# A nanobody against a bacterial translation initiation factor

A lysine on one helix of this bacterial translation initiation factor meets the starting nanobody in three ways: through a salt bridge, hydrogen bonds and aromatic packing. Nearby lie a hydrophobic patch and a pair of acidic residues.

Target sequence: MSKSNIVFSTDPDFNNQNTNSIEQKNSSKQDLRVHLDRRKGGKIVTLIRGFNGSNKDLIELCSAMKRKFSIGGSVKEGTILLQGNIREKVIEFLKLSGHNAKPSGG

Starting nanobody: QVQLVQSGGGLVQAGGSLRLSCAASVRNFGSVLYGWYRQAPGKQRELVADIFGGFPPTYADSGKGRFTISRDNAKNTVYLQMNRLKPEDTAVYYCHALGLGGPIRRAWGQGTQVTVSS

Modelled complex:
Amino acid sequence: MSKSNIVFSTDPDFNNQNTNSIEQKNSSKQDLRVHLDRRKGGKIVTLIRGFNGSNKDLIELCSAMKRKFSIGGSVKEGTILLQGNIREKVIEFLKLSGHNAKPSGG
Amino acid sequence: QVQLVQSGGGLVQAGGSLRLSCAASVRNFGSVLYGWYRQAPGKQRELVADIFGGFPPTYADSGKGRFTISRDNAKNTVYLQMNRLKPEDTAVYYCHALGLGGPIRRAWGQGTQVTVSS
Repeated sequence: MSKSNIVFSTDPDFNNQNTNSIEQKNSSKQDLRVHLDRRKGGKIVTLIRGFNGSNKDLIELCSAMKRKFSIGGSVKEGTILLQGNIREKVIEFLKLSGHNAKPSGG
Repeated sequence: QVQLVQSGGGLVQAGGSLRLSCAASVRNFGSVLYGWYRQAPGKQRELVADIFGGFPPTYADSGKGRFTISRDNAKNTVYLQMNRLKPEDTAVYYCHALGLGGPIRRAWGQGTQVTVSS
């Protein structure tokens, strides 16, 4: 008796489908990708991409990681950049926060 | 909806100890970043400590070595143990919760006065 989805399913709200979230994909949960990028001088940065939410929220997520890891970082154009090679810690943090997160890049 | 209810606090002499408690009514207690902040008269609110999952706690320099943040997942409660208190620790202490797993959600506790007398 799974109740929850009774009903709904998606009833087609033509004008509101994207705004009121009758959401079948339900997801506040993000599917994030974590890259390592090599910069000048051999520095490595860890990039987090794929965030689909407000810029305010992305900045808050970035700030939480900067504080927890005691590192620098910033947000630009939907991407979080964190100083250093910390991809594994970042993935662990994002999963604990409730997101999907995977390494990516070649 | 997240609610945070604080307890503990009060008046204590310098050198003494207090433990603050913050009970949270949330569904995913372990996936929330909890923190303690404080605000002394005339100053801005500042972080004291925070805790998230299995990551090491973060402490501000002002309480490092004297304050310990911890949590009890079975009781959905976060604690701040404050030892060797100084008059400079006098402030209103606030518990804070930050949910990072979707739209960011945050909540503050009601505040608890801590007064350290000489």

All structures and binding outcomes here are computed, and none is measured. Numbering runs sequentially along each chain, without an antibody scheme. Each mutant is compared with the parent sequence, the best design so far. Changed residues belong to the nanobody, and the partners they touch belong to the target.

## p.Pro103Ser

Q: Pro103 in CDR3 rests against the target's Ser28. What does serine do in its place?

A: Predicted binding stays about level. The nanobody shifts, and Ser103 only grazes Asp57, which suggests that the proline's contact contributes little.

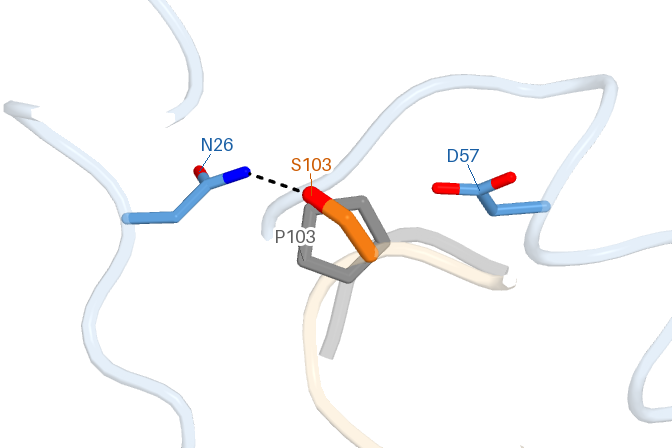
The p.Pro103Ser change near target Asn26 and Asp57, with the old side chain gray, the new one orange and target residues blue. Only one of the repeated predictions is pictured each time, with dashes for its possible hydrogen bonds; a bond that most other predictions lack is treated as absent in the text.

## p.Asp50Ala

Q: Asp50 in CDR2 forms salt bridges with the target's Arg67 and Lys68. How does alanine fare?

A: The modelled interface deteriorates sharply. Ala50 has no lasting partner, and nanobody Ile104 loses its backbone hydrogen bond to Asp57. The shifted pose adds contacts with Ala64 and Lys68, but these apparently cannot replace a carboxylate facing two positive charges.

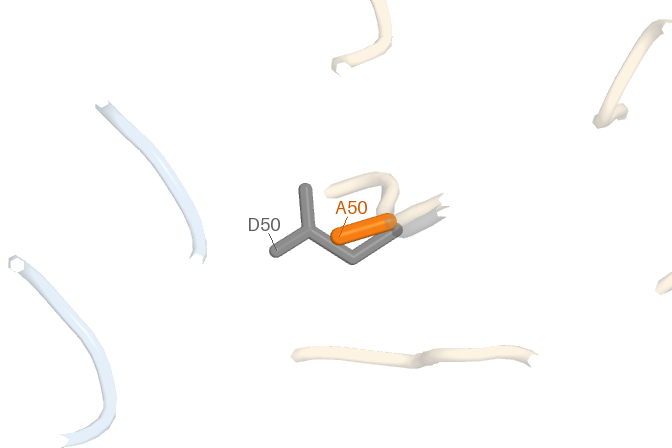
The p.Asp50Ala change, with no target residue close enough to draw.

## p.Phe52Leu

Q: Phe52 in CDR2 lies against the target's Phe93, Leu96 and Ser97. What follows from leucine here?

A: This mutant is less likely to bind, by the model. Leu52 keeps only Phe93 as the pose moves. A broad aromatic ring probably covers this patch better than a smaller aliphatic side chain.

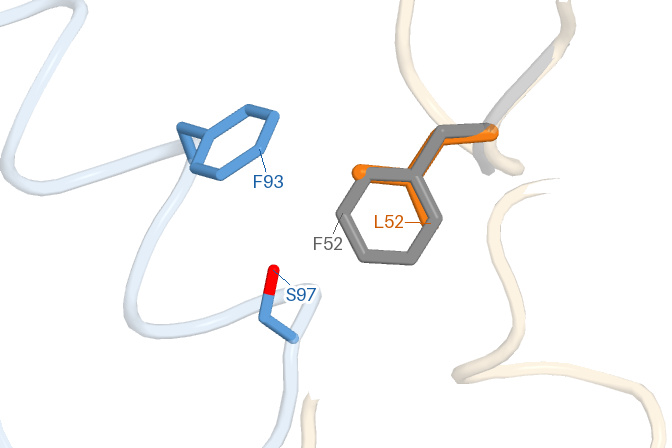
The p.Phe52Leu change beside target Phe93 and Ser97.

## p.Pro103Asn

Q: Pro103 still sits against the target's Ser28. What happens with asparagine?

A: The model sees little difference. The nanobody moves, and Asn103 merely brushes Asp57, so its amide seems to find no useful partner.

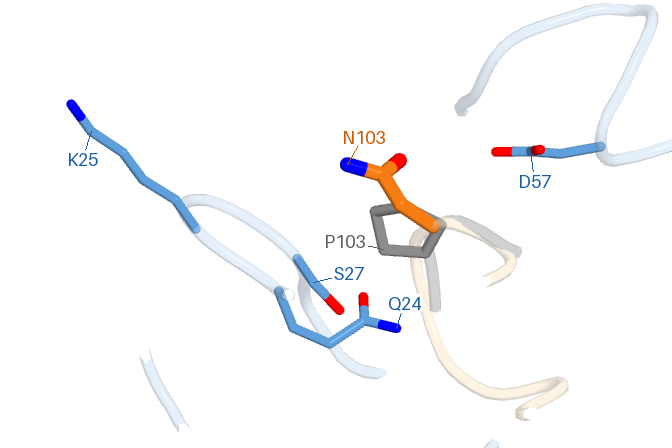
The p.Pro103Asn change near target Gln24, Lys25, Ser27 and Asp57.

## p.Leu98Val

Q: Leu98 in CDR3 lightly touches the target's Glu60. What is the effect of valine?

A: The change is predicted to weaken binding. Val98 makes no persistent contact. In the shifted pose, nanobody Arg106 gains packing against Glu60, while Ile104 loses its hydrogen bond to Asp57. The shorter side chain may support the loop less well.

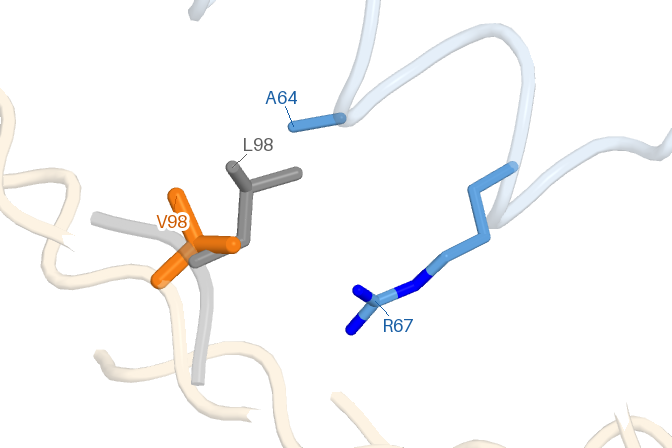
The p.Leu98Val change near target Ala64 and Arg67.

## p.Leu33Met

Q: Leu33 in CDR1 just reaches the target's Ala64 and Arg67. How does methionine compare?

A: The modelled interface improves, and this mutant becomes the parent sequence. Met33 settles against Lys68 and Phe93, although the accompanying shift costs nanobody Ser31 its hydrogen bond to the Leu96 backbone. A longer, flexible side chain probably reaches nonpolar surface that leucine misses.

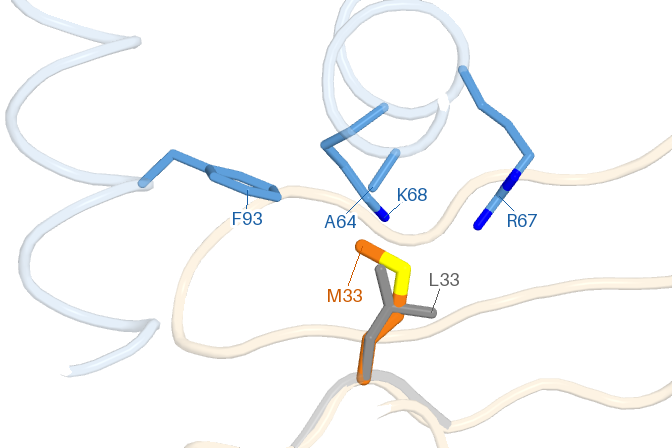
The p.Leu33Met change among target Ala64, Arg67, Lys68 and Phe93.

## p.Ile104Val

Q: Ile104 in CDR3 leans on the target's Asp57 and Glu60, and its backbone hydrogen-bonds to Asp57. What does valine bring?

A: Binding is predicted to strengthen, so Val104 joins Met33 in the parent sequence. It keeps the same contacts. Elsewhere, nanobody Ser31 regains its bond to Leu96, and Leu100 leaves Ala64. The smaller side chain may sit more comfortably beside the two acids.

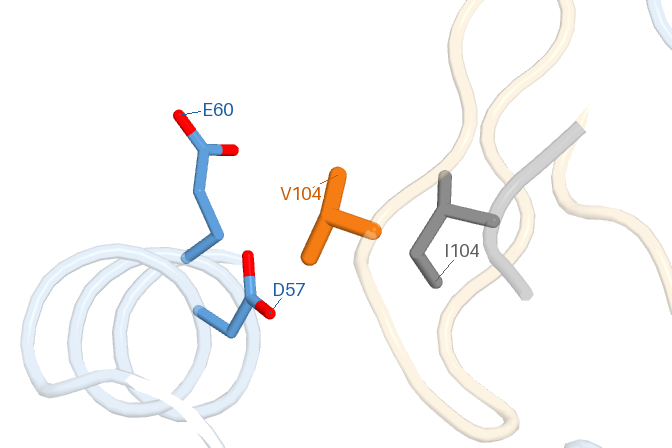
The p.Ile104Val change beside target Asp57 and Glu60.

## p.Gly101Thr

Q: Gly101 in CDR3 shares a backbone-to-backbone hydrogen bond with the target's Ser97. How does threonine fare?

A: By the model, the mutant is far less likely to bind. Thr101 hydrogen-bonds to the Ser97 backbone and lies against Gly98 and His99 in a shifted pose. These contacts do not explain the loss, but branching close to the backbone may strain the loop.

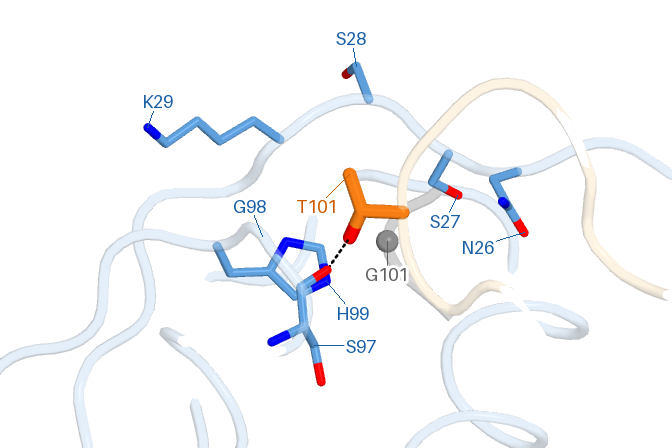
The p.Gly101Thr change near target Ser28, Lys29, Ser97, Gly98 and His99.

## p.Ile51Leu

Q: Ile51 in CDR2 skims the target's Lys68. What comes of swapping it for leucine?

A: The modelled interface holds steady. Despite a shift, Leu51 skims Lys68 too, so the two isomers appear interchangeable here.

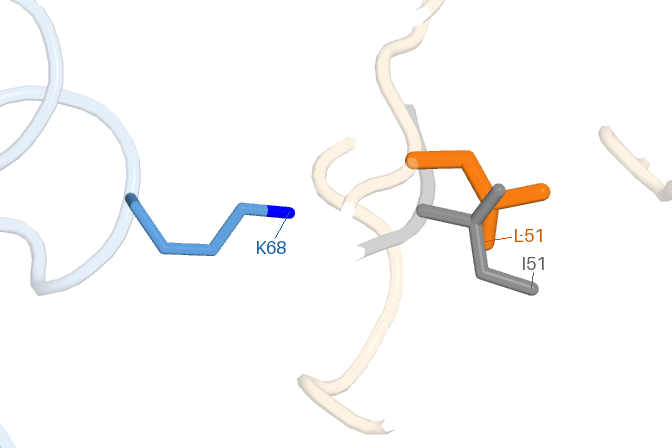
The p.Ile51Leu change beside target Lys68.

## p.Val26Trp

Q: Val26 in CDR1 has no regular target partner. What does a large tryptophan do?

A: Predicted binding hardly moves. The pose changes, but Trp26 finds no regular partner either, probably because it lies outside the interface.

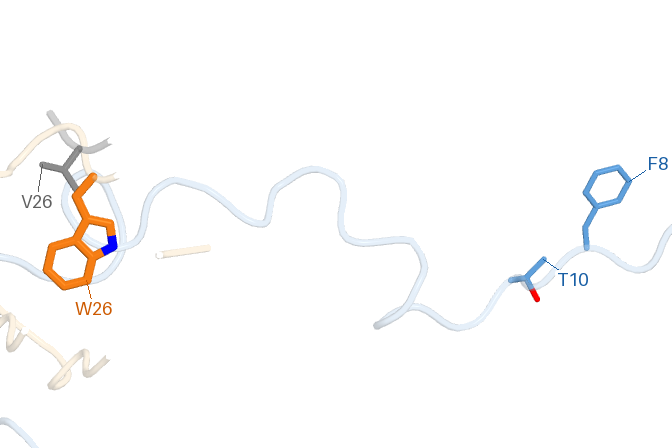
The p.Val26Trp change near target Phe8 and Thr10.

## p.Pro57Glu

Q: Pro57 in CDR2 is in faint contact with the target's Lys68. What is the result of placing glutamate here?

A: The mutant is about as likely to bind, by the model. The nanobody shifts, and Glu57 touches the lysine just as faintly, forming no salt bridge. Proximity to an opposite charge seems insufficient on its own.

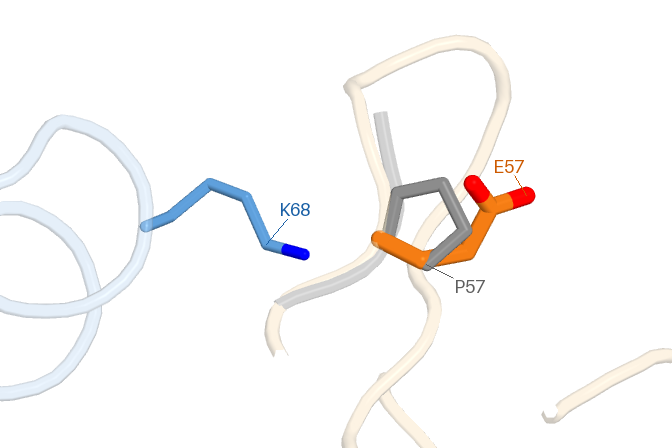
The p.Pro57Glu change beside target Lys68.

## p.Gly102Ser

Q: Gly102 in CDR3 brushes the target's Asp57 and His99. How does serine compare?

A: No clear change in binding is predicted. After a shift, Ser102 touches and hydrogen-bonds to Gln30, and nanobody Leu100 returns to Ala64. The new bond may simply replace one with water.

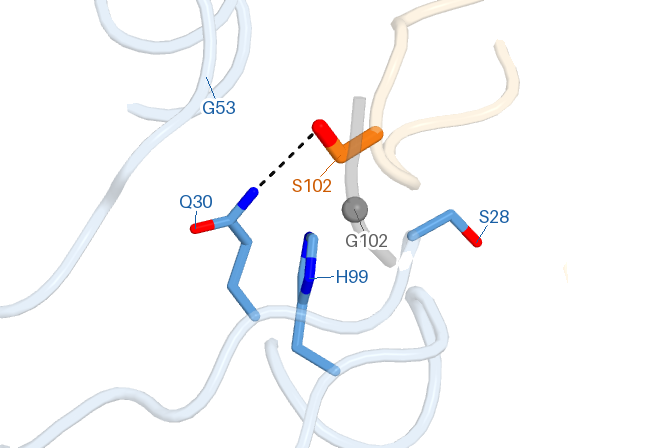
The p.Gly102Ser change near target Ser28, Gln30, Gly53 and His99.

## p.Leu98Ile

Q: In the current parent sequence, Leu98 makes no persistent target contact. What happens with isoleucine?

A: The modelled interface is much the same. Ile98 grazes Glu60 in a shifted pose. Isoleucine retains the bulk that valine lacks, which may explain their different outcomes, although the parent sequences also differ.

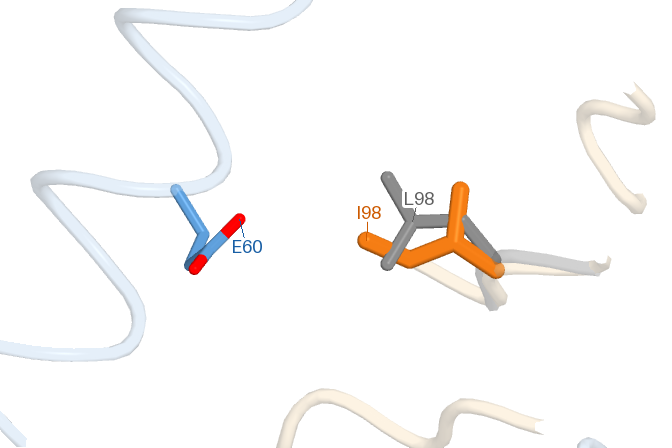
The p.Leu98Ile change beside target Glu60.

## p.Pro103Ser with Met33 and Val104

Q: Pro103 now only brushes the target's Asp57. What does serine do in this background?

A: Predicted binding is again essentially unchanged. The pose moves and Ser103 keeps that light contact, suggesting that the loop does not need proline's rigidity.

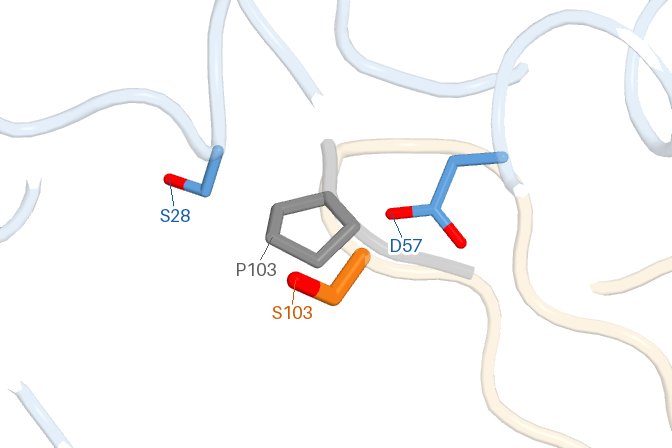
The p.Pro103Ser change near target Ser28 and Asp57.

## p.Leu100Phe

Q: Leu100 in CDR3 nestles against the target's Glu60, Leu61 and Phe93, with a backbone hydrogen bond to His99. How does phenylalanine fare?

A: The modelled interface deteriorates. Phe100 keeps all these contacts and adds Ala64, but the nanobody shifts. The ring may be too bulky or rigid for the space that leucine fills.

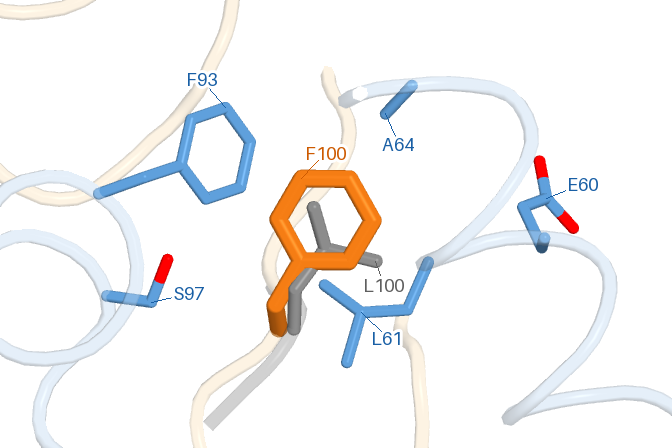
The p.Leu100Phe change among target Glu60, Leu61, Ala64, Phe93 and Ser97.

## p.Arg27Phe

Q: Arg27 in CDR1 just touches the target's Asp11. What follows from phenylalanine?

A: The model rates binding about the same. Phe27 has no steady partner in the shifted pose, so the lost charge contact is probably marginal.

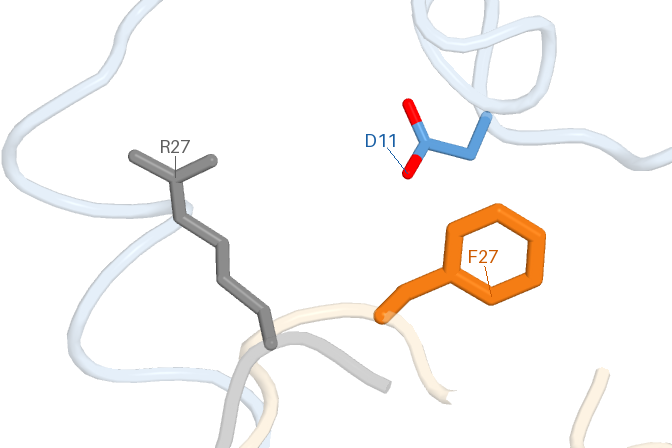
The p.Arg27Phe change near target Asp11.

## p.Gly101Leu

Q: Gly101 still bonds to the backbone of the target's Ser97. What is the effect of leucine?

A: Predicted binding remains comparable. Leu101 trades that bond for packing against Ser28, Lys29 and Gly98. As the nanobody shifts, its Gly102 backbone bonds to Ser28 and its Leu100 regains Ala64, while Met33 leaves Phe93. Gains and losses may cancel. Since leucine is tolerated, threonine's problem is probably shape or polarity rather than size.

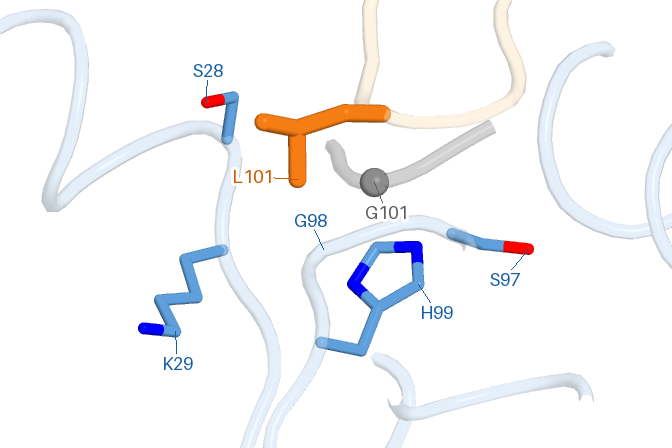
The p.Gly101Leu change among target Ser28, Lys29, Ser97, Gly98 and His99.

## p.Gly53Leu

Q: Gly53 in CDR2 grazes the target's Leu96. What does leucine do here?

A: Weaker binding is predicted. The pose shifts, yet Leu53 still only grazes Leu96. The loop between nanobody Phe52 and Phe55 may depend on glycine's backbone freedom.

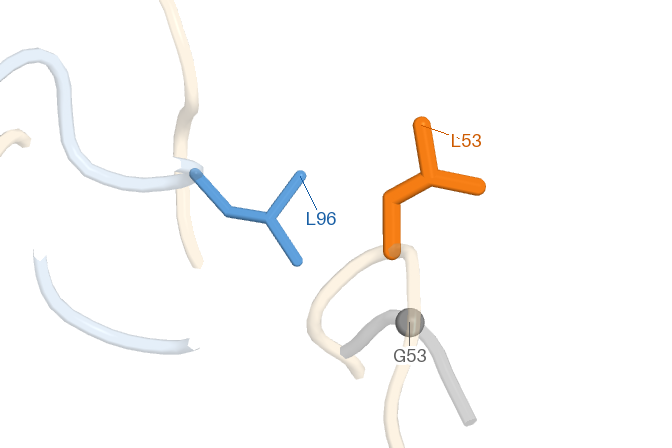
The p.Gly53Leu change beside target Leu96.

## p.Gly99Met

Q: Gly99 in CDR3 has no lasting contact with the target. How does methionine compare?

A: The mutant is more likely to bind, by the model, and becomes the parent sequence. Met99 has no lasting target contact either, so contacts do not explain the gain. It may steady the loop from within.

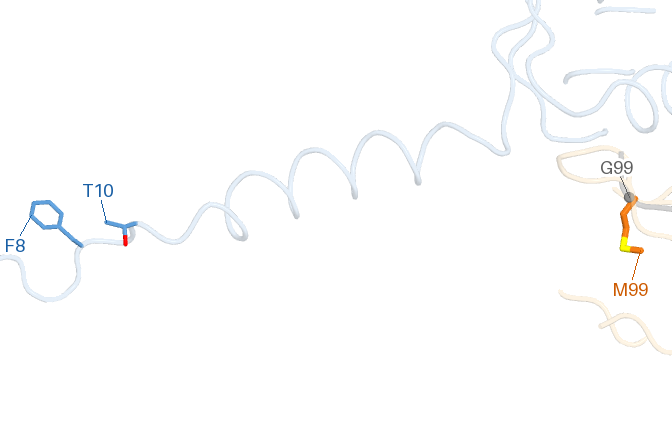
The p.Gly99Met change near target Phe8 and Thr10.

## p.Leu33Met/p.Gly99Met/p.Ile104Val

The best design overall carries these three changes. It is far more likely to bind than the starting nanobody, by the model, and its interface is predicted with confidence.

Final nanobody: QVQLVQSGGGLVQAGGSLRLSCAASVRNFGSVMYGWYRQAPGKQRELVADIFGGFPPTYADSGKGRFTISRDNAKNTVYLQMNRLKPEDTAVYYCHALMLGGPVRRAWGQGTQVTVSS

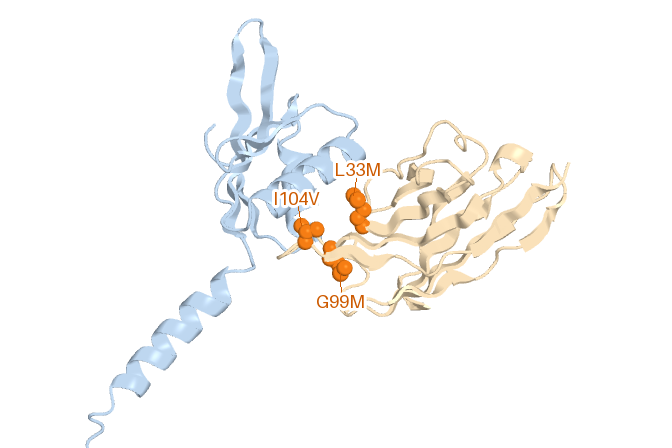
The final complex, with the target pale blue, the nanobody pale orange and the side chains of Met33, Met99 and Val104 as orange spheres.

## What this target wants from a binder

The predictions favor an acidic side chain at nanobody position 50, facing the target's Arg67 and Lys68. They also favor nonpolar cover around the target's Phe93: an aromatic ring at nanobody position 52, methionine at 33 and leucine at 100. In CDR3, valine is preferred to isoleucine at 104, and methionine to glycine at 99.

Other nanobody contacts appear in the final model but go untested. Phe55 spans the target's Lys68, Phe69, Glu92, Phe93 and Leu96, while Arg106 pairs with Glu60 and framework Leu47 rests on Arg67. Ser31 hydrogen-bonds to Leu96, and Pro56 and Thr58 to Lys68.

The predictions argue most strongly against removing the nanobody's charge at 50 or placing threonine at 101. They also disfavor leucine at 52 or 53, valine at 98 and phenylalanine at 100. Positions 26, 27, 51, 57, 102 and 103 tolerate the changes tried, without predicted gain.